# Mutations at the interface between a nanobody and a PIN domain protein

The target is a PIN domain-containing protein from Actinomycetota, possibly a single domain of it: MADRPPERIAVSVVTIGELRLGVLAAEDGFVRAQRLRTLSRAEALDPLPVDGEVADAWARLSLSLRVADRRMPLNDSWIAATAMAHRIPVVSQDNDYDDVPGVMVLRV

The starting binder is a nanobody (VHH): QVQLQESGGGLVQAGGSLRLSCAASGNISSIDNMGWYRQAPGKEREFVAGIRGDSTFYADSVKGRFTISRDNAKNTVYLQMNSLKPEDTAVYYCAAFSLRYGEAYWGQGTQVTVSS

Co-folded model of the target and the binder:
Amino acid sequence: MADRPPERIAVSVVTIGELRLGVLAAEDGFVRAQRLRTLSRAEALDPLPVDGEVADAWARLSLSLRVADRRMPLNDSWIAATAMAHRIPVVSQDNDYDDVPGVMVLRV
Amino acid sequence: QVQLQESGGGLVQAGGSLRLSCAASGNISSIDNMGWYRQAPGKEREFVAGIRGDSTFYADSVKGRFTISRDNAKNTVYLQMNSLKPEDTAVYYCAAFSLRYGEAYWGQGTQVTVSS
Repeated sequence: MADRPPERIAVSVVTIGELRLGVLAAEDGFVRAQRLRTLSRAEALDPLPVDGEVADAWARLSLSLRVADRRMPLNDSWIAATAMAHRIPVVSQDNDYDDVPGVMVLRV
Repeated sequence: QVQLQESGGGLVQAGGSLRLSCAASGNISSIDNMGWYRQAPGKEREFVAGIRGDSTFYADSVKGRFTISRDNAKNTVYLQMNSLKPEDTAVYYCAAFSLRYGEAYWGQGTQVTVSS
């Protein structure tokens, strides 16, 4: 009764880019190793590309935000659009935006 | 399979405090992050707080009032909620996810109601 089945999650190629930047920018070997482990696991999830369906979702999200006079960082908007287009939770390094309709972004 | 069991919800007056608990069991070695989300009636589910290793993260709306912590020996995550407001009223869900398996796990939710 209290048990819920697992939900599949995904990662956006935009998040992969951010993780790779973090690896390249790391100055400490311990930090770099940690970031490499996260990157390797995220890459194994077969990252979702920015395709036509994601672009459509992004345009709809962007208009919705504009009408509401709200701002969202550009990379976060593409990650959210990926989750919207595929109707699947996606992981992110930053989850400060918590009210995107029908979308779950999980912080890594 | 990972199972999450929340407890500690209830009815409390504004300004009061509650402490939520989430006990994890099953194949827990695969879990990367744990945290709390909430959903008020007619609204979308929103992030509240998360913990990964020693790092903690909070939604802006709860910073300074809520504290997430973990007891590794008990595989339990806690959410200490202070200075509660009526807008904190929601079902609070414990969540965990595994990048290794590409899966998210959810608890059944626990109701928190803050009366004015």

Residues are numbered sequentially along each chain, not by an antibody scheme. The site spans the target's N-terminal stretch (M1 to I9), a helical face (F30 to L45) and C-terminal loops (V91 to V108). The nanobody meets it with its framework and its three variable loops, CDR1 to CDR3. All structures and binding effects here are computed and would need confirming by experiment. Each variant is built on, and compared with, the best design so far, called the incumbent.

## Variant 1: N33A

In the binder's CDR1, N33 hydrogen-bonds to the backbone of target R107. Alanine is predicted to be tolerated, but brings no gain and is not kept. A33 has no stable partner, and some packing on target R107 and R41 disappears, suggesting that these contacts contribute little at this stage.

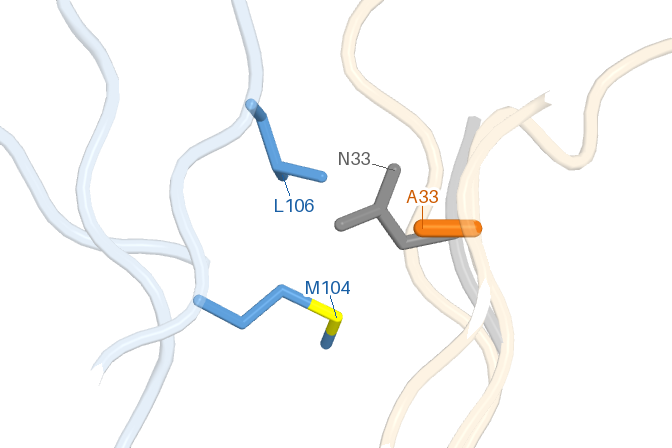
N33A near target M104 and L106, with the old binder overlaid on the new pose, the old side chain gray, the new one orange and target residues blue. Throughout, dashed lines are the polar contacts of just the one model drawn; a bond that most other predictions lack is treated as absent in the text.

## Variant 2: D32A

The neighboring D32 forms a salt bridge with target R41. Predicted affinity decreases with alanine, so aspartate stays. The variant cannot be placed reliably on the target, which suggests that the charge pair helps anchor CDR1.

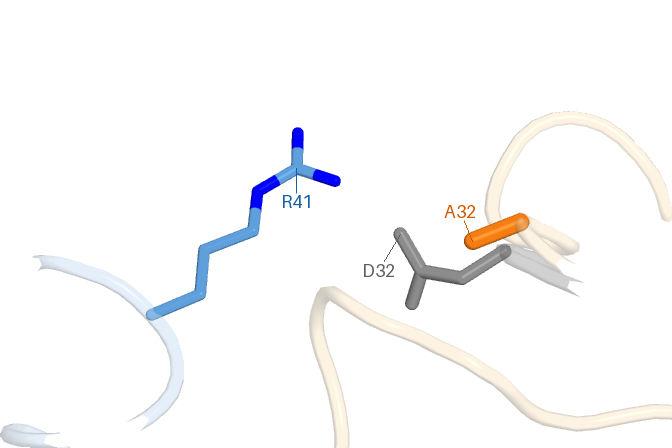
D32A overlaid on the earlier pose, beside target R41.

## Variant 3: F97D

F97 in CDR3 rests against target L106 and R107. Aspartate here is computed to be unfavorable and is discarded. No dependable binding mode emerges, plausibly because a carboxylate is costly to bury against a largely nonpolar patch.

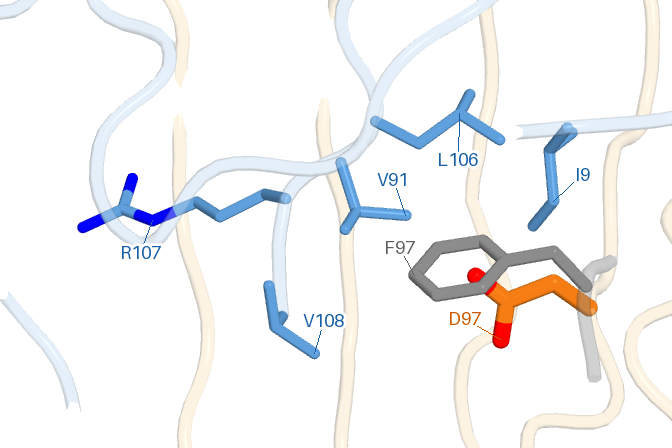
F97D overlaid on the earlier pose, among target I9, V91 and L106 to V108.

## Variant 4: L99V and E103D

Both mutations shorten CDR3 side chains: L99 lies against target R41, L45, V91 and V108, and E103 against P6. The pair is predicted to diminish binding and is dropped. The resulting pose is uncertain. Valine may lack leucine's reach, but neither mutation is tested alone.

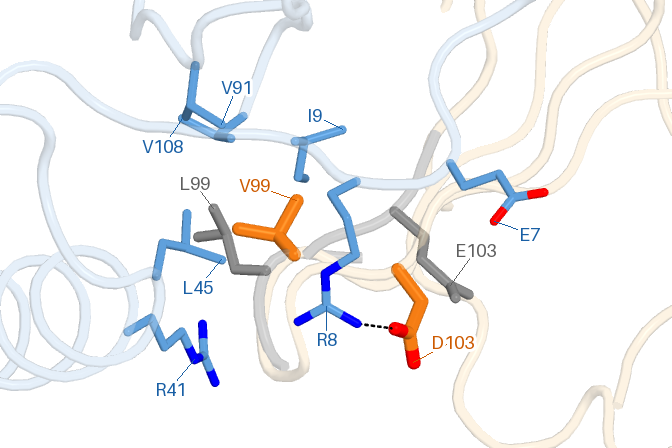
L99V and E103D, with target E7 to I9, R41, L45, V91 and V108.

## Variant 5: R100Q

R100, also in CDR3, has no persistent contact with the target. Glutamine is predicted to boost binding, and this variant becomes the incumbent. Q100 only grazes target R41, so the benefit may come from removing a positive charge near that arginine.

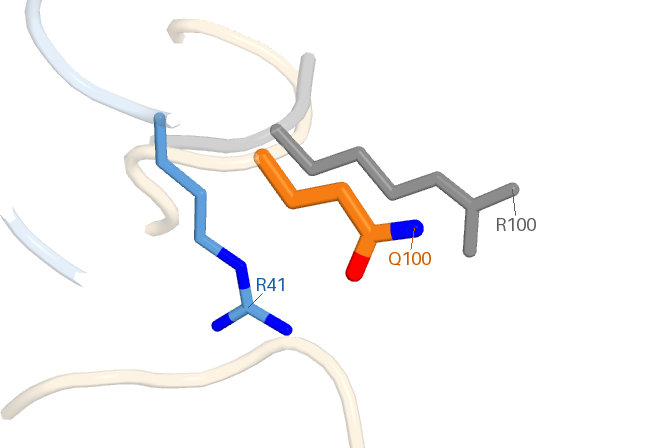
R100Q beside target R41.

## Variant 6: F97I and E103A

In the incumbent, binder F97 contacts target I9, L106 and R107, while binder E103 leans on target P6. Predicted affinity increases, and both mutations are carried forward. I97 keeps the packing on L106, and A103 brushes target P6, E7 and I9. Elsewhere, binder Q100 now packs against and hydrogen-bonds to target R41, and framework E44 meets target P101. Smaller nonpolar residues may let CDR3 settle better, though their separate contributions are unknown.

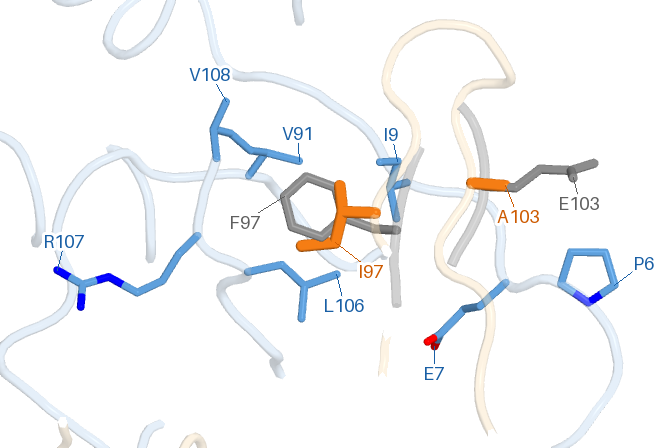
F97I and E103A, with target P6, E7, I9, V91 and L106 to V108.

## Variant 7: F57W and L99M

F57 in CDR2 sits against target R107, and L99 in CDR3 against target R41, L45 and V91. The combination is predicted to be damaging and is set aside. W57 retains its partner, while M99 trades V91 for target A42 and V108. Binder Q100 loses its hold on R41, and binder E44 leaves target P101, so accommodating the new side chains may cost contacts elsewhere.

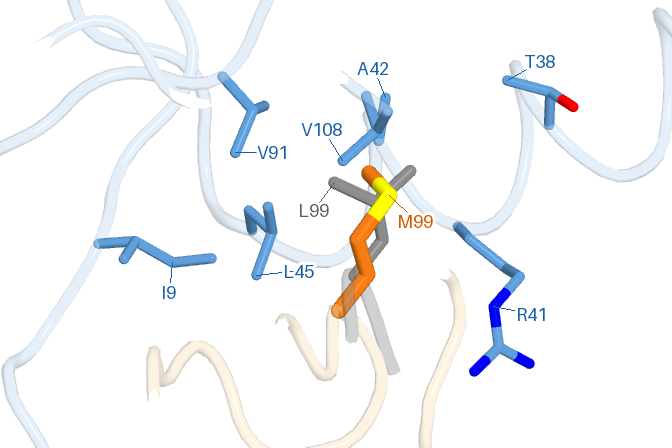
L99M among target I9, T38, R41, A42, L45, V91 and V108.

## Variant 8: S29G and G102Y

S29 in CDR1 lightly touches target R41, while G102 in CDR3 makes a backbone-to-backbone hydrogen bond with target I9. Predicted affinity decreases sharply, and the incumbent stands. No trustworthy pose is found. Tyrosine may crowd the backbone pairing, although added flexibility at position 29 could also contribute.

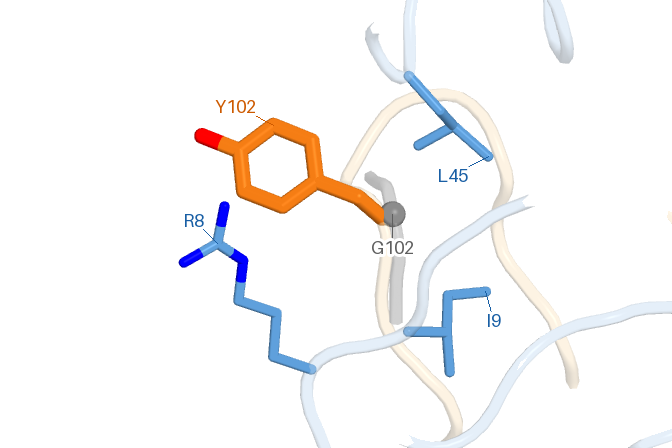
G102Y near target R8, I9 and L45.

## Variant 9: F57Y and Q100A

These mutations add a hydroxyl to binder F57, which contacts target R107, and trim binder Q100, which packs and hydrogen-bonds with target R41. They are computed to be unfavorable, and neither is kept. Both new residues merely skim those partners, and binder E44 loses target P101, although binder L99 gains target A42. Looser contact with either arginine could explain the result.

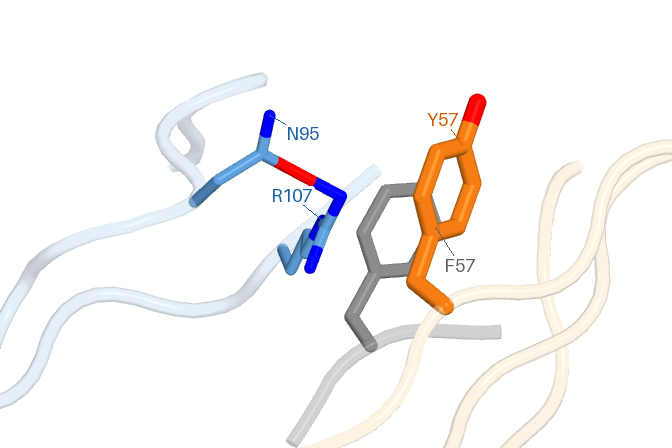
F57Y with target N95 and R107.

## Variant 10: F57S and S98G

Here binder F57 gives up the ring that lies on target R107, and S98 in CDR3, in marginal contact with target I9, becomes glycine. The pair is predicted to diminish binding greatly and is rejected. With no reliable pose to inspect, lost aromatic packing and a more mobile CDR3 both remain possible causes.

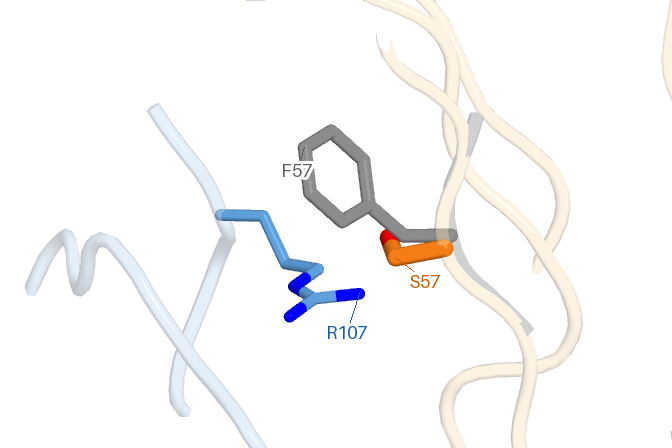
F57S overlaid on the earlier pose, beside target R107.

## Variant 11: R52Q and A103S

R52 in CDR2 lies against target V108 and hydrogen-bonds to its backbone, while binder A103 grazes target P6, E7 and I9. This variant is predicted to be severely damaging and is not adopted. Q52 bonds to the backbone of target R107 instead, S103 keeps the same light contacts, and binder Q100 loses its grip on target R41. Arginine's length and charge may suit the target's C-terminal end, though an effect of the serine cannot be excluded.

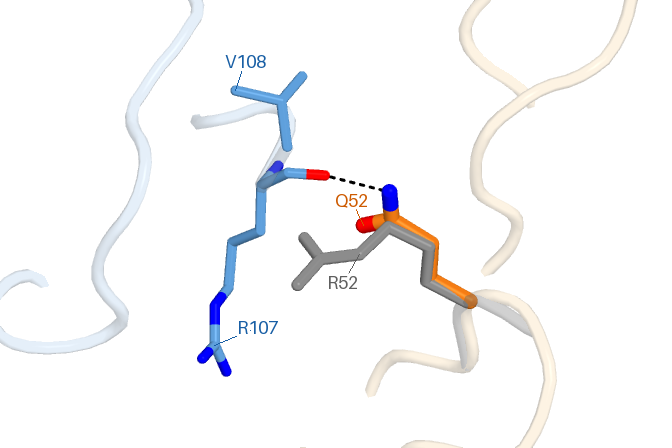
R52Q near target R107 and V108, with the old binder overlaid on the new pose.

## Variant 12: A95M

A95, at the base of CDR3, makes no lasting target contact. Methionine leaves predicted affinity essentially unchanged, and alanine stays. M95 just reaches target R107, while binder I97 and W106 gain packing on target V91 and R4, respectively, without evident benefit.

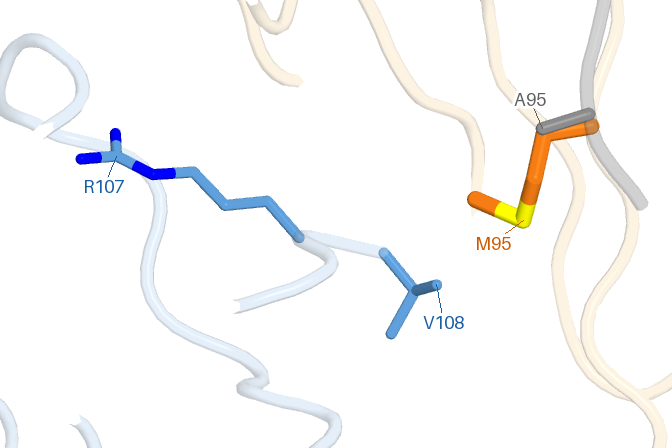
A95M near target R107 and V108.

## Variant 13: N33R and G53L

In the incumbent, N33 of CDR1 bonds to the backbone of target R107 and rests on V108, whereas G53 of CDR2 has no regular partner. Together the mutations are predicted to be advantageous, giving a new incumbent.

R33 keeps the V108 packing and hydrogen-bonds to target Q93 and the backbones of S92 and V108. L53 reaches target Q34 on the helical face. Binder R52 also gains a bond to the S92 backbone, and framework Q108 engages target M1 and A2. Arginine's long, hydrogen-bond-donating side chain seems suited to bridging these loops, and leucine adds contact surface, but the credit cannot be divided.

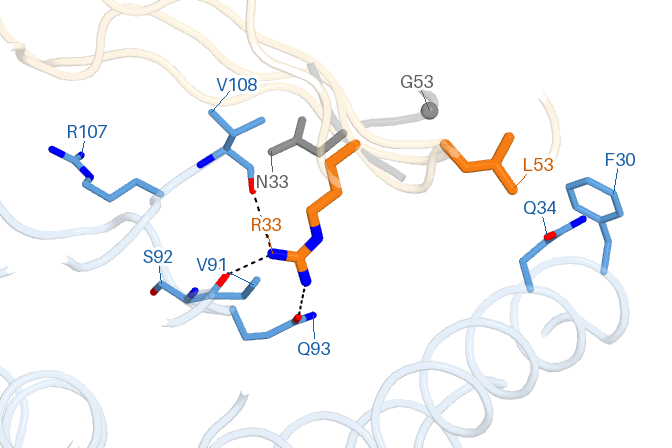
N33R and G53L, with target F30, Q34, V91 to Q93, R107 and V108.

## Variant 14: S29E and Y101E

The backbone of binder S29 now hydrogen-bonds to target R37 and R41, while Y101 in CDR3 has no stable contact. The glutamates are computed to be neutral and are not retained. E29 keeps only the R41 bond, and E101 finds no partner. Binder L99 gains target V91 as binder Q108 loses target M1. Neither charge forms a salt bridge, which may explain the lack of gain.

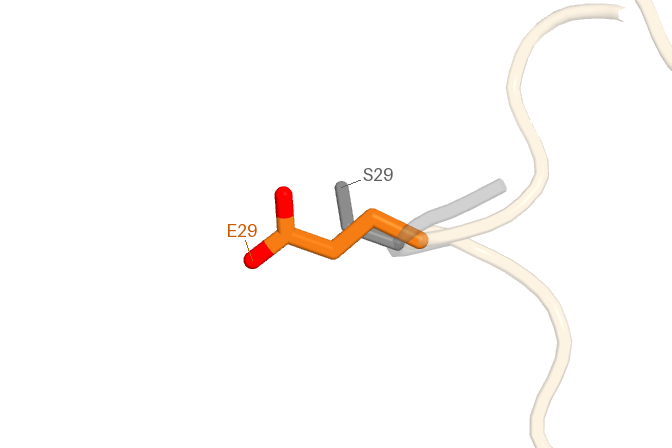
S29E, with no target residue close enough to draw.

## Variant 15: S30G and G35L

In CDR1, S30 brushes target R41 and G35 brushes target V108. Mutating both is computed to be strongly unfavorable, so the incumbent remains. G30 still grazes R41, and L35 skims target R107. Binder S29 loses its bonds to target R37 and R41, and binder R33 its bond to target Q93. In the framework, F47 gains packing on target N95, but R45 approaches the like-charged target R4. Leucine's bulk may shift the binder, or glycine may loosen the loop.

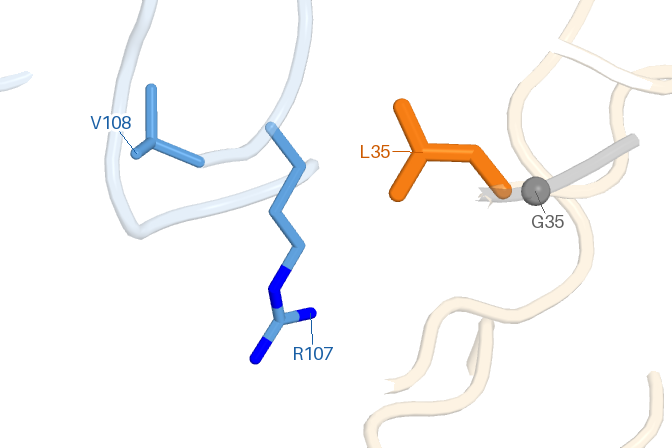
G35L near target R107 and V108.

## Variant 16: S29E

This variant changes only binder S29, whose backbone bonds to target R37 and R41. Glutamate is predicted to be tolerated, without displacing the incumbent. Again only the R41 bond persists, consistent with a position that acts mainly through its backbone.

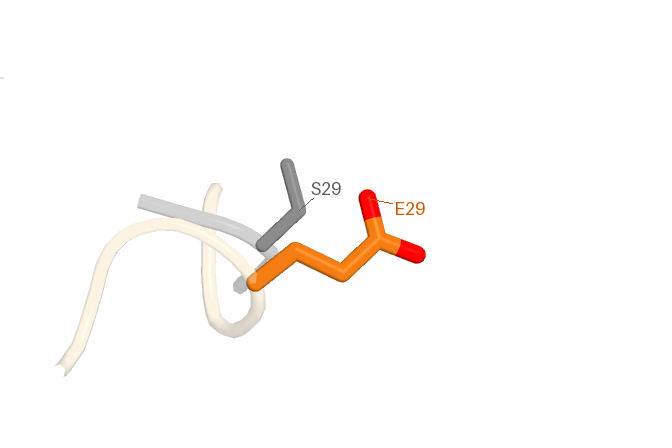
S29E alone, with no target residue within drawing distance.

## Variant 17: Q100Y and A103F

Aromatic rings replace binder Q100, which packs and bonds with target R41, and binder A103, which skims target P6, E7 and I9. Predicted affinity holds about level, and neither mutation is carried forward. Y100 lies on R41 without the hydrogen bond, F103 covers target P6 to R8, and binder W106 adds packing on E7. Binder Q108 releases target M1 and A2, so gains and losses may cancel.

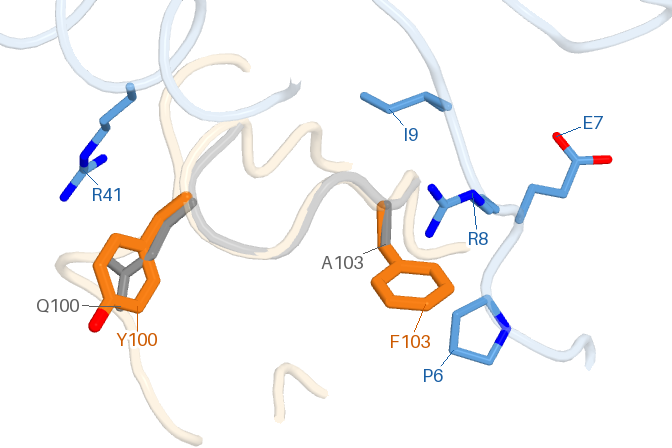
Q100Y and A103F, with target P6 to I9 and R41.

## Variant 18: A95M

Methionine is tried again at binder A95, which now lightly touches target V108. The change is computed to make little difference and is not kept. M95 nestles against target L106 and V108, and binder I97 gains target V91. The withdrawal of binder Q108 from target M1 and A2 may offset this packing.

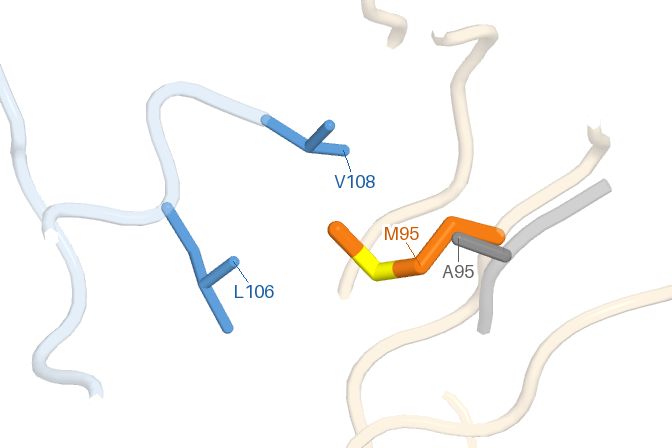
A95M with target L106 and V108.

## The resulting design and what the predictions favor

The best design is variant 13, carrying N33R, G53L, F97I, R100Q and E103A: QVQLQESGGGLVQAGGSLRLSCAASGNISSIDRMGWYRQAPGKEREFVAGIRLDSTFYADSVKGRFTISRDNAKNTVYLQMNSLKPEDTAVYYCAAISLQYGAAYWGQGTQVTVSS

Its predicted binding is far better than that of the starting design, although the modelled interface is only moderately certain.

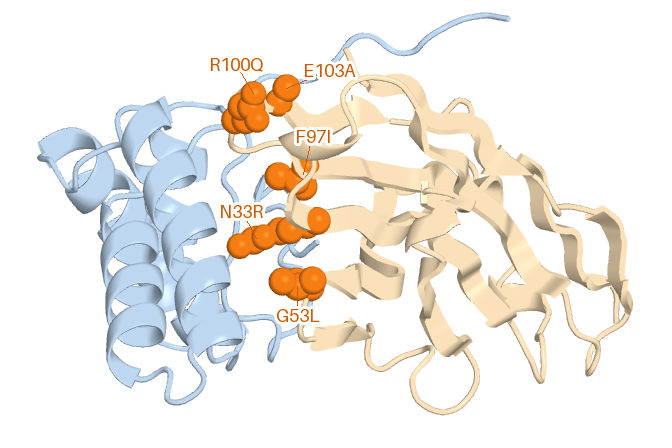
The final complex, with the target pale blue, the binder pale orange and side chains that differ from the start as orange spheres.

On the helical face, the predictions favor surrounding target R41 with an acidic binder D32, a leucine at 99 that also reaches target L45, and an uncharged residue at 100 large enough to pack, such as glutamine. At the target's C-terminal loops, they favor long hydrogen-bond donors in binder R33 and R52, a hydrophobic residue at 97 and phenylalanine at 57, which ends up against target N95. Binder L53 extends the interface to target Q34. Along the N-terminal stretch, the backbones of binder G102 and A104 pair with target I9 and E7, while the binder's aromatic Y105 and W106 cover target P6 and R4.

The predictions argue against removing the binder's negative charge at 32, placing one at 97, or keeping arginine at 100. Less certainly, because the evidence comes from paired mutations, they disfavor bulk at binder G35 or G102, glycine at 30 or 98, and the tested replacements of R52, F57 and L99. Glutamate at 29 and methionine at 95 are predicted to be tolerated, but extra charge or packing at these positions brings no computed gain.